Student: One target residue catches my eye: a helical aspartate, the only charged side chain the starting nanobody contacts. The target is a DUF4258 domain-containing protein from unclassified Betaproteobacteria.

Target: MEVAAMATYFTEHARARMQQRGISAAAIDMLLSYGRTSHDHHGGEIVFFDKAARERLAKQDPAAARLARTYAVLGSDGMVVTVGHRYRRIRH

Starting nanobody: QVQLQESGGGLVQAGGSLRLSCAASGSVSRLPMMTWYRQAPGKQREWVATMKILTSPQYASSVEGRFTLSRDNAKNTVYLQMNSLKPEDTAVYYCNLVQFGREYWGQGTQVTVSS

Tutor: That is Asp29, numbering each chain sequentially rather than by an antibody scheme. Every structure and binding outcome here is computed, not measured. Each design is compared with the reference, the best so far.

Student: What does M33K/I53K do? Binder Met33, in CDR1, rests on target Ser33 and Tyr34; Ile53, in CDR2, bonds through its backbone to target Asp29.

Tutor: It comes out far behind in the prediction, with no reliable placement. Either lysine might be costly to bury.

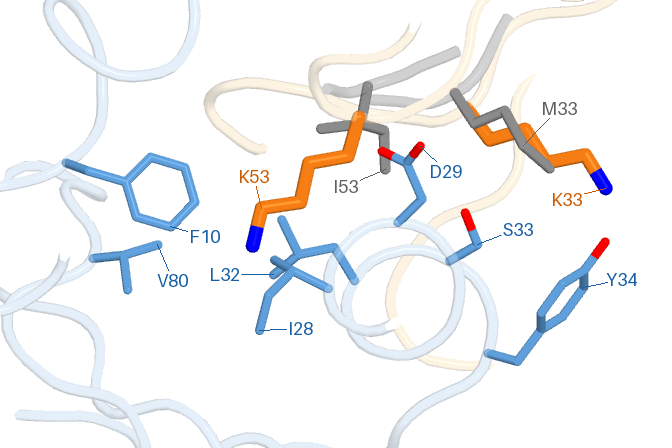
M33K/I53K overlaid on the earlier pose near target Asp29, Ser33 and Tyr34, with old side chains gray, new ones orange and target residues blue. In every panel, a dashed line is a polar contact in that particular model; only those that persist from model to model count as bonds in the text.

Student: And L54Q? Binder Leu54 nestles among target Ala5, Met6, Phe10, Ala25, Ile28 and Asp29.

Tutor: The calculation strongly disfavors it and settles on no pose. A polar amide probably suits this mostly hydrophobic pocket poorly.

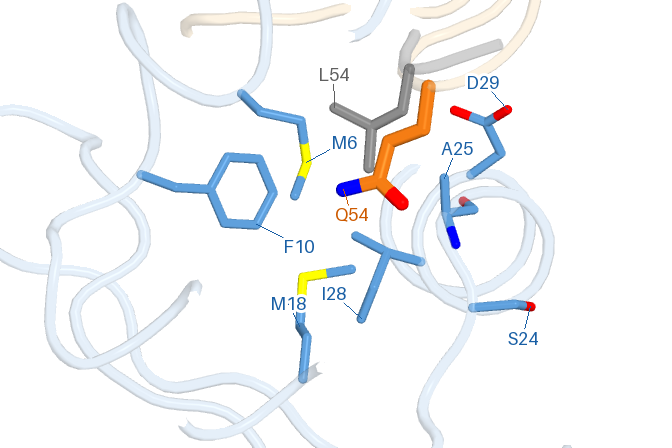
L54Q overlaid on the earlier pose, by target Met6, Phe10 and Ile28.

Student: What about M33Q, replacing the methionine against target Ser33 and Tyr34?

Tutor: It is predicted to strengthen binding and becomes the reference. Glutamine hydrogen-bonds to both residues, which likely suits their hydroxyl-bearing surface.

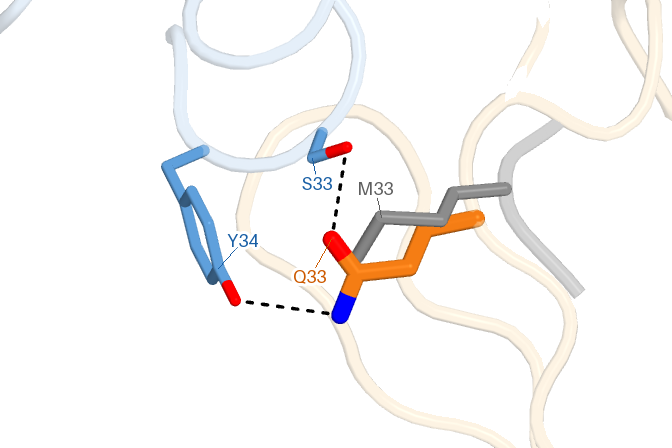
M33Q beside target Ser33 and Tyr34.

Student: R30L? Binder Arg30 lies against target Tyr9 and hydrogen-bonds to target Asp77's backbone.

Tutor: That is expected to hurt badly, and no convincing complex emerges. Leucine may give up arginine's reach and bonding without enough packing in return.

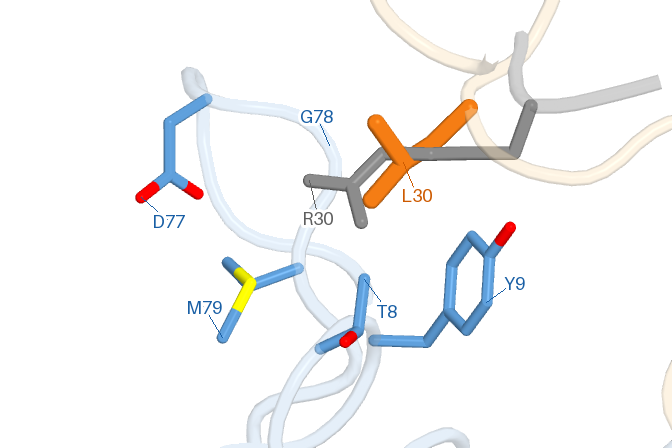
R30L overlaid on the earlier pose, near target Tyr9 and Asp77.

Student: Then R30F/I53L? Besides those arginine contacts, binder Ile53 touches target Tyr9 and Asp29.

Tutor: This comes out far ahead in the prediction and is carried forward. Binder Phe30 meets target Tyr9, Leu32, Leu74 and Val80, while Leu53 adds target Ala5. Broader hydrophobic packing seems to outweigh lost contacts, including binder Gln33's with target Ser33, though neither mutation can be credited alone.

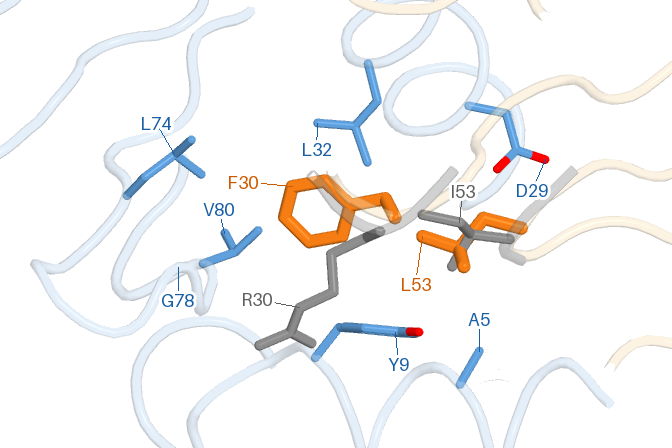
R30F/I53L among target Ala5, Tyr9, Leu32, Leu74 and Val80.

Student: How about K52N/L54Y/V98L/G101R? Binder Lys52 touches target Asp29, and Leu54 fills its pocket. In CDR3, Val98 contacts target Ser33 and Tyr34, and Gly101 pairs with the backbone of target Ser33 and Gly35.

Tutor: It is predicted to weaken binding greatly. The nanobody docks differently: its Tyr54 moves to target Met30 and Tyr34, while Asn52 and Leu98 contribute little contact. Its Arg101 gains a salt bridge to target Glu45, apparently poor compensation for the vacated pocket.

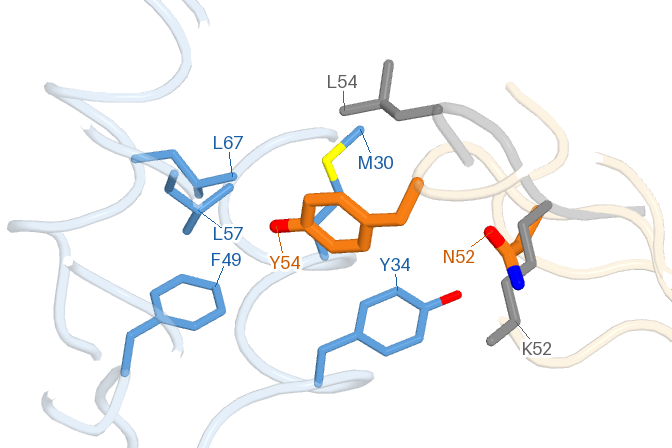
K52N and L54Y near target Met30 and Tyr34, with the old binder overlaid on the new pose.

Student: S29N/P32A/Q99N/F100L? Binder Ser29 has no consistent contact, Pro32 touches target Leu32 and Ser33, and Gln99 grazes them. Binder Phe100 bonds to their backbone and packs against target Leu32, Thr37 and Val47.

Tutor: The calculation favors it, making it the reference. Binder Asn29 reaches target Gly78, Phe30 loses target Val80, and the other mutated positions keep their partners. These contacts don't clearly explain the gain.

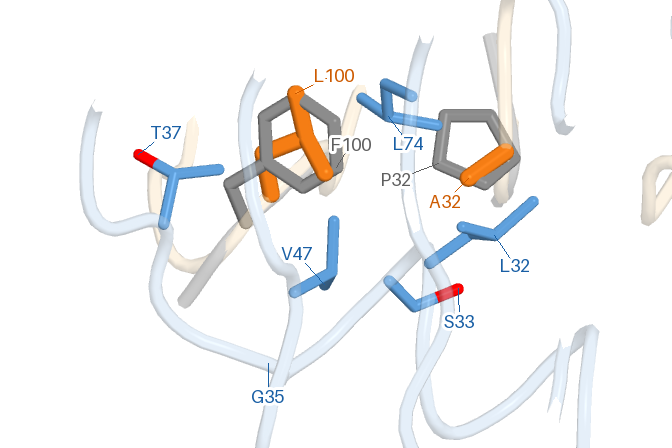
P32A and F100L beside target Leu32, Ser33, Thr37 and Val47.

Student: L54D? The pocket leucine now also makes a backbone bond with target Glu2.

Tutor: It is predicted to be very harmful, leaving the docking uncertain. Burying a carboxylate among hydrophobic residues, beside target Asp29, is probably expensive.

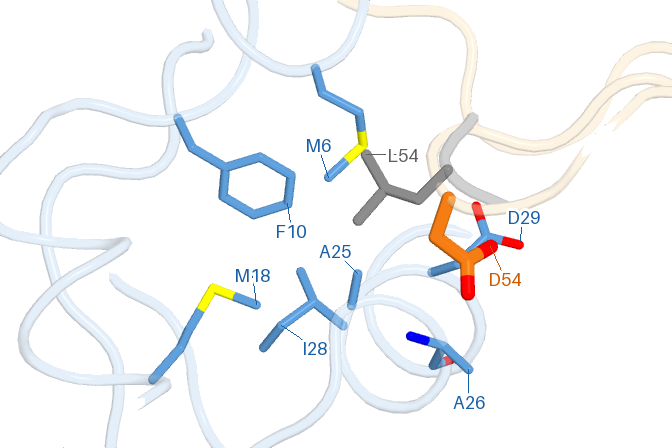
L54D near target Met6, Phe10, Ile28 and Asp29.

Student: F30N/L53I? Binder Phe30 covers target Tyr9 and Leu32; Leu53 packs against target Ala5 and Tyr9.

Tutor: The pair falls far behind in the prediction. Both new residues still touch Tyr9, but lose Leu32 and Ala5, suggesting too little hydrophobic coverage.

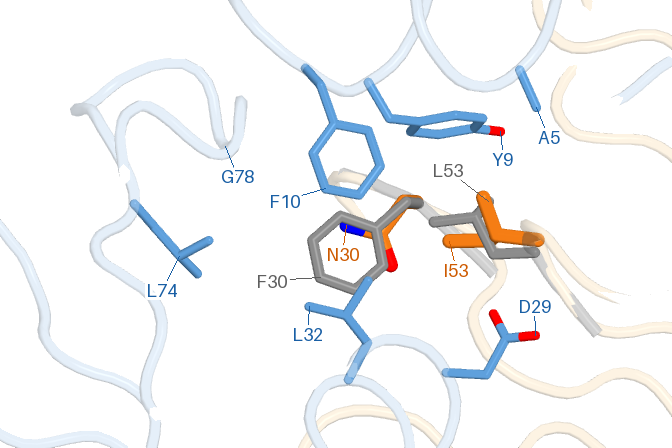
F30N/L53I around target Ala5, Tyr9 and Leu32.

Student: L54R/T55I/V98P/G101D? This changes the pocket leucine, the valine by target Tyr34 and the backbone-pairing glycine, plus binder Thr55, which touches target Ala25 and Ala26 and hydrogen-bonds to Asp29.

Tutor: It is strongly disfavored by the calculation, with no dependable pose. Arginine in the pocket is a plausible cause, but the mutations can't be separated.

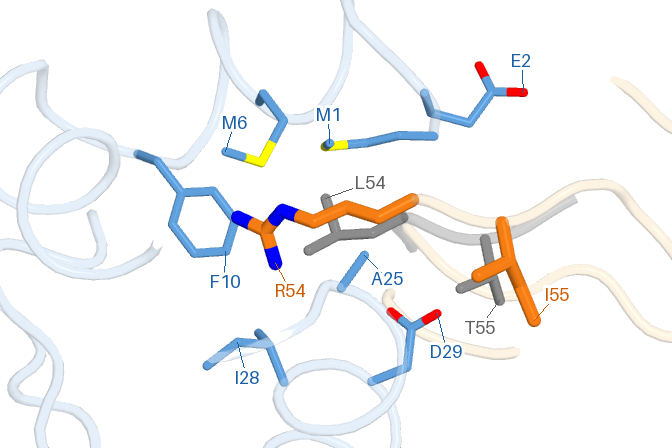
L54R and T55I overlaid on the earlier pose, near target Phe10, Ala25 and Asp29.

Student: F30G/V98R? The phenylalanine spans target Tyr9 and Leu32, the valine target Ser33 and Tyr34.

Tutor: Together they are expected to hurt considerably. Binder Gly30 only brushes Tyr9, and Arg98 keeps just Tyr34, so lost packing is the likely cost.

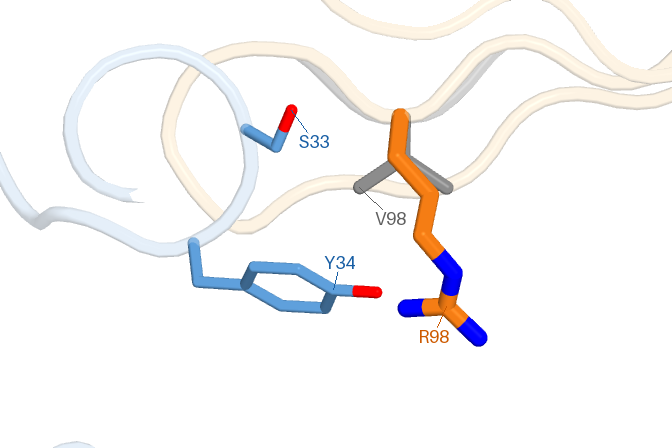
V98R beside target Ser33 and Tyr34.

Student: T55L alone? The threonine bonds to target Asp29 through both side chain and backbone.

Tutor: It is predicted to be harmless but no better, so the reference stays. Leucine keeps the backbone bond and packs on target Ala25 and Ala26, suggesting the hydroxyl is dispensable.

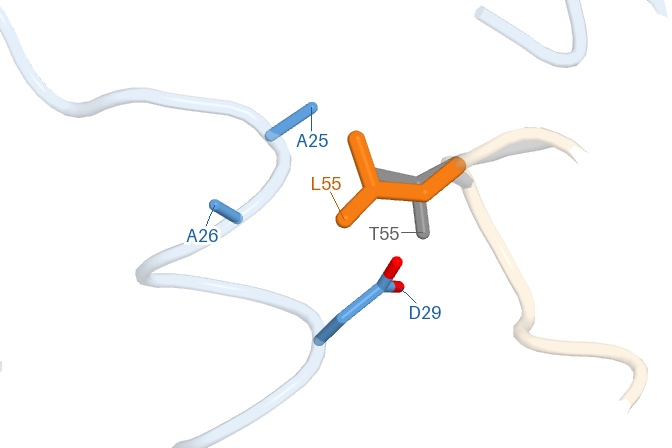
T55L beside target Ala25, Ala26 and Asp29.

Student: N29T/F30V/K52R/L54E? Binder Asn29 touches target Gly78, Phe30 target Tyr9 and Leu32, and Lys52 target Asp29; Leu54 occupies the pocket.

Tutor: Binding is predicted to weaken sharply, and no placement is trustworthy. Charge in the pocket and loss of the aromatic ring could each contribute.

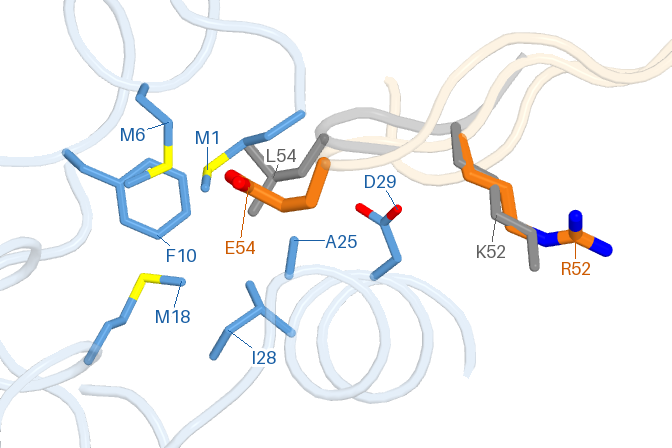
K52R and L54E overlaid on the earlier pose, near target Phe10, Ile28 and Asp29.

Student: And T55E, at the threonine bonded to target Asp29?

Tutor: It comes out about level in the prediction and isn't adopted. Glutamate retains the backbone bond and both alanine contacts. Its like charge near Asp29 is tolerated, perhaps because water can reach it.

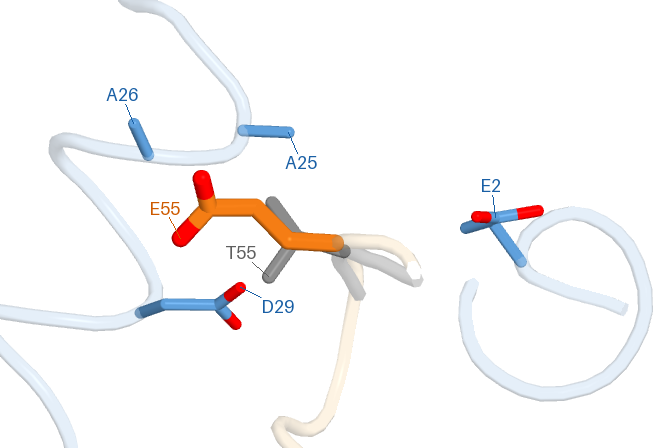
T55E near target Ala25, Ala26 and Asp29.

Student: F30N/A32T/V98F/N99V? Binder Phe30 contacts target Tyr9 and Leu32, and Val98 target Ser33 and Tyr34. Binder Ala32 touches target Leu32 and Ser33, which Asn99 skims.

Tutor: The calculation disfavors this heavily. Binder Asn30 loses target Leu32, Thr32 and Phe98 lose target Ser33, and Val99 stays peripheral. Thinner packing along that helix may be responsible.

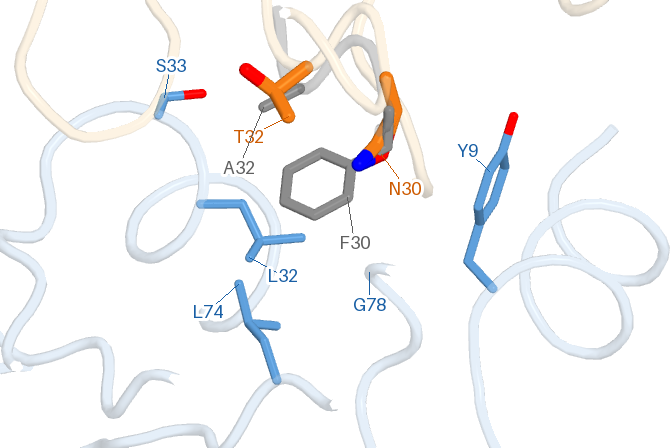
F30N and A32T near target Tyr9, Leu32 and Ser33.

Student: L53I/T55P/L100F/G101Y? Binder Leu53 and Thr55 make backbone bonds to target Asp29; Leu100 and Gly101 make them to target Leu32, Ser33 and Gly35.

Tutor: It is expected to hurt severely, yielding no credible complex. Proline cannot donate a backbone hydrogen bond, and tyrosine may crowd the glycine's place, though neither is tested alone.

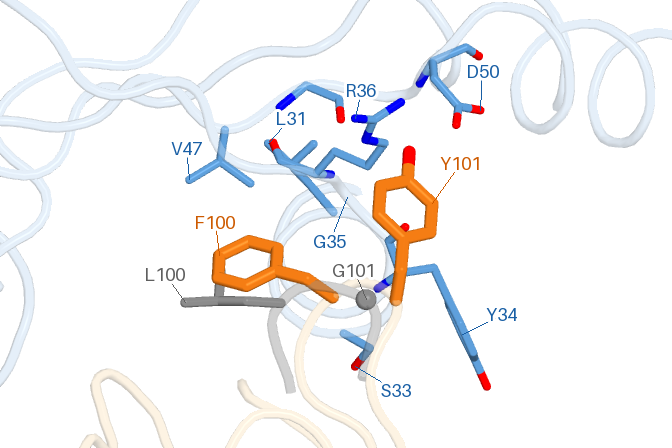
L100F and G101Y overlaid on the earlier pose, near target Ser33, Gly35 and Val47.

Student: Which design is best overall?

Tutor: The one carrying S29N/R30F/P32A/M33Q/I53L/Q99N/F100L, far ahead of the start in the prediction, with a confidently modelled interface.

Final nanobody: QVQLQESGGGLVQAGGSLRLSCAASGSVNFLAQMTWYRQAPGKQREWVATMKLLTSPQYASSVEGRFTLSRDNAKNTVYLQMNSLKPEDTAVYYCNLVNLGREYWGQGTQVTVSS

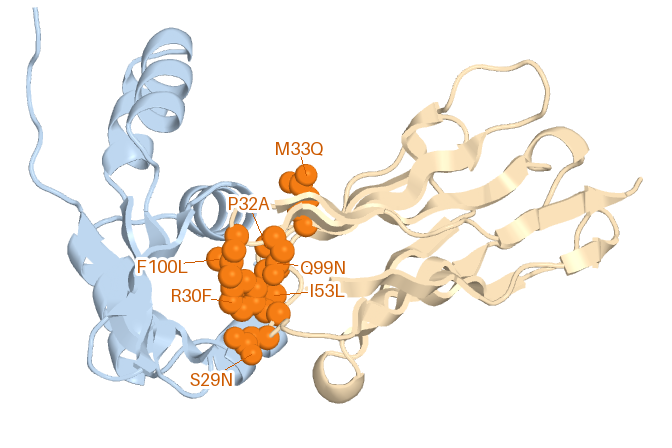
The final complex, target pale blue and binder pale orange, with side chains that differ from the start as orange spheres.

Student: So what does this target want?

Tutor: The predictions favor leucine at binder position 54, in the pocket of target Met6, Phe10, Ala25 and Ile28. They favor phenylalanine at binder 30 together with leucine at 53, covering target Tyr9, Leu32 and Ala5, and glutamine at binder 33, bonding to target Tyr34.

Backbone bonds run from binder 53 through 55 to target Asp29, and from binder 100 and 101 to target Leu32, Ser33 and Gly35. Binder 55 accepts threonine, leucine or glutamate. Binder Val98 and Gly101 look worth keeping, though they only change alongside other mutations.

The calculations argue against polar or charged residues at binder 54, against small or aliphatic replacements at 30, and, more tentatively, against proline where the backbone must bond.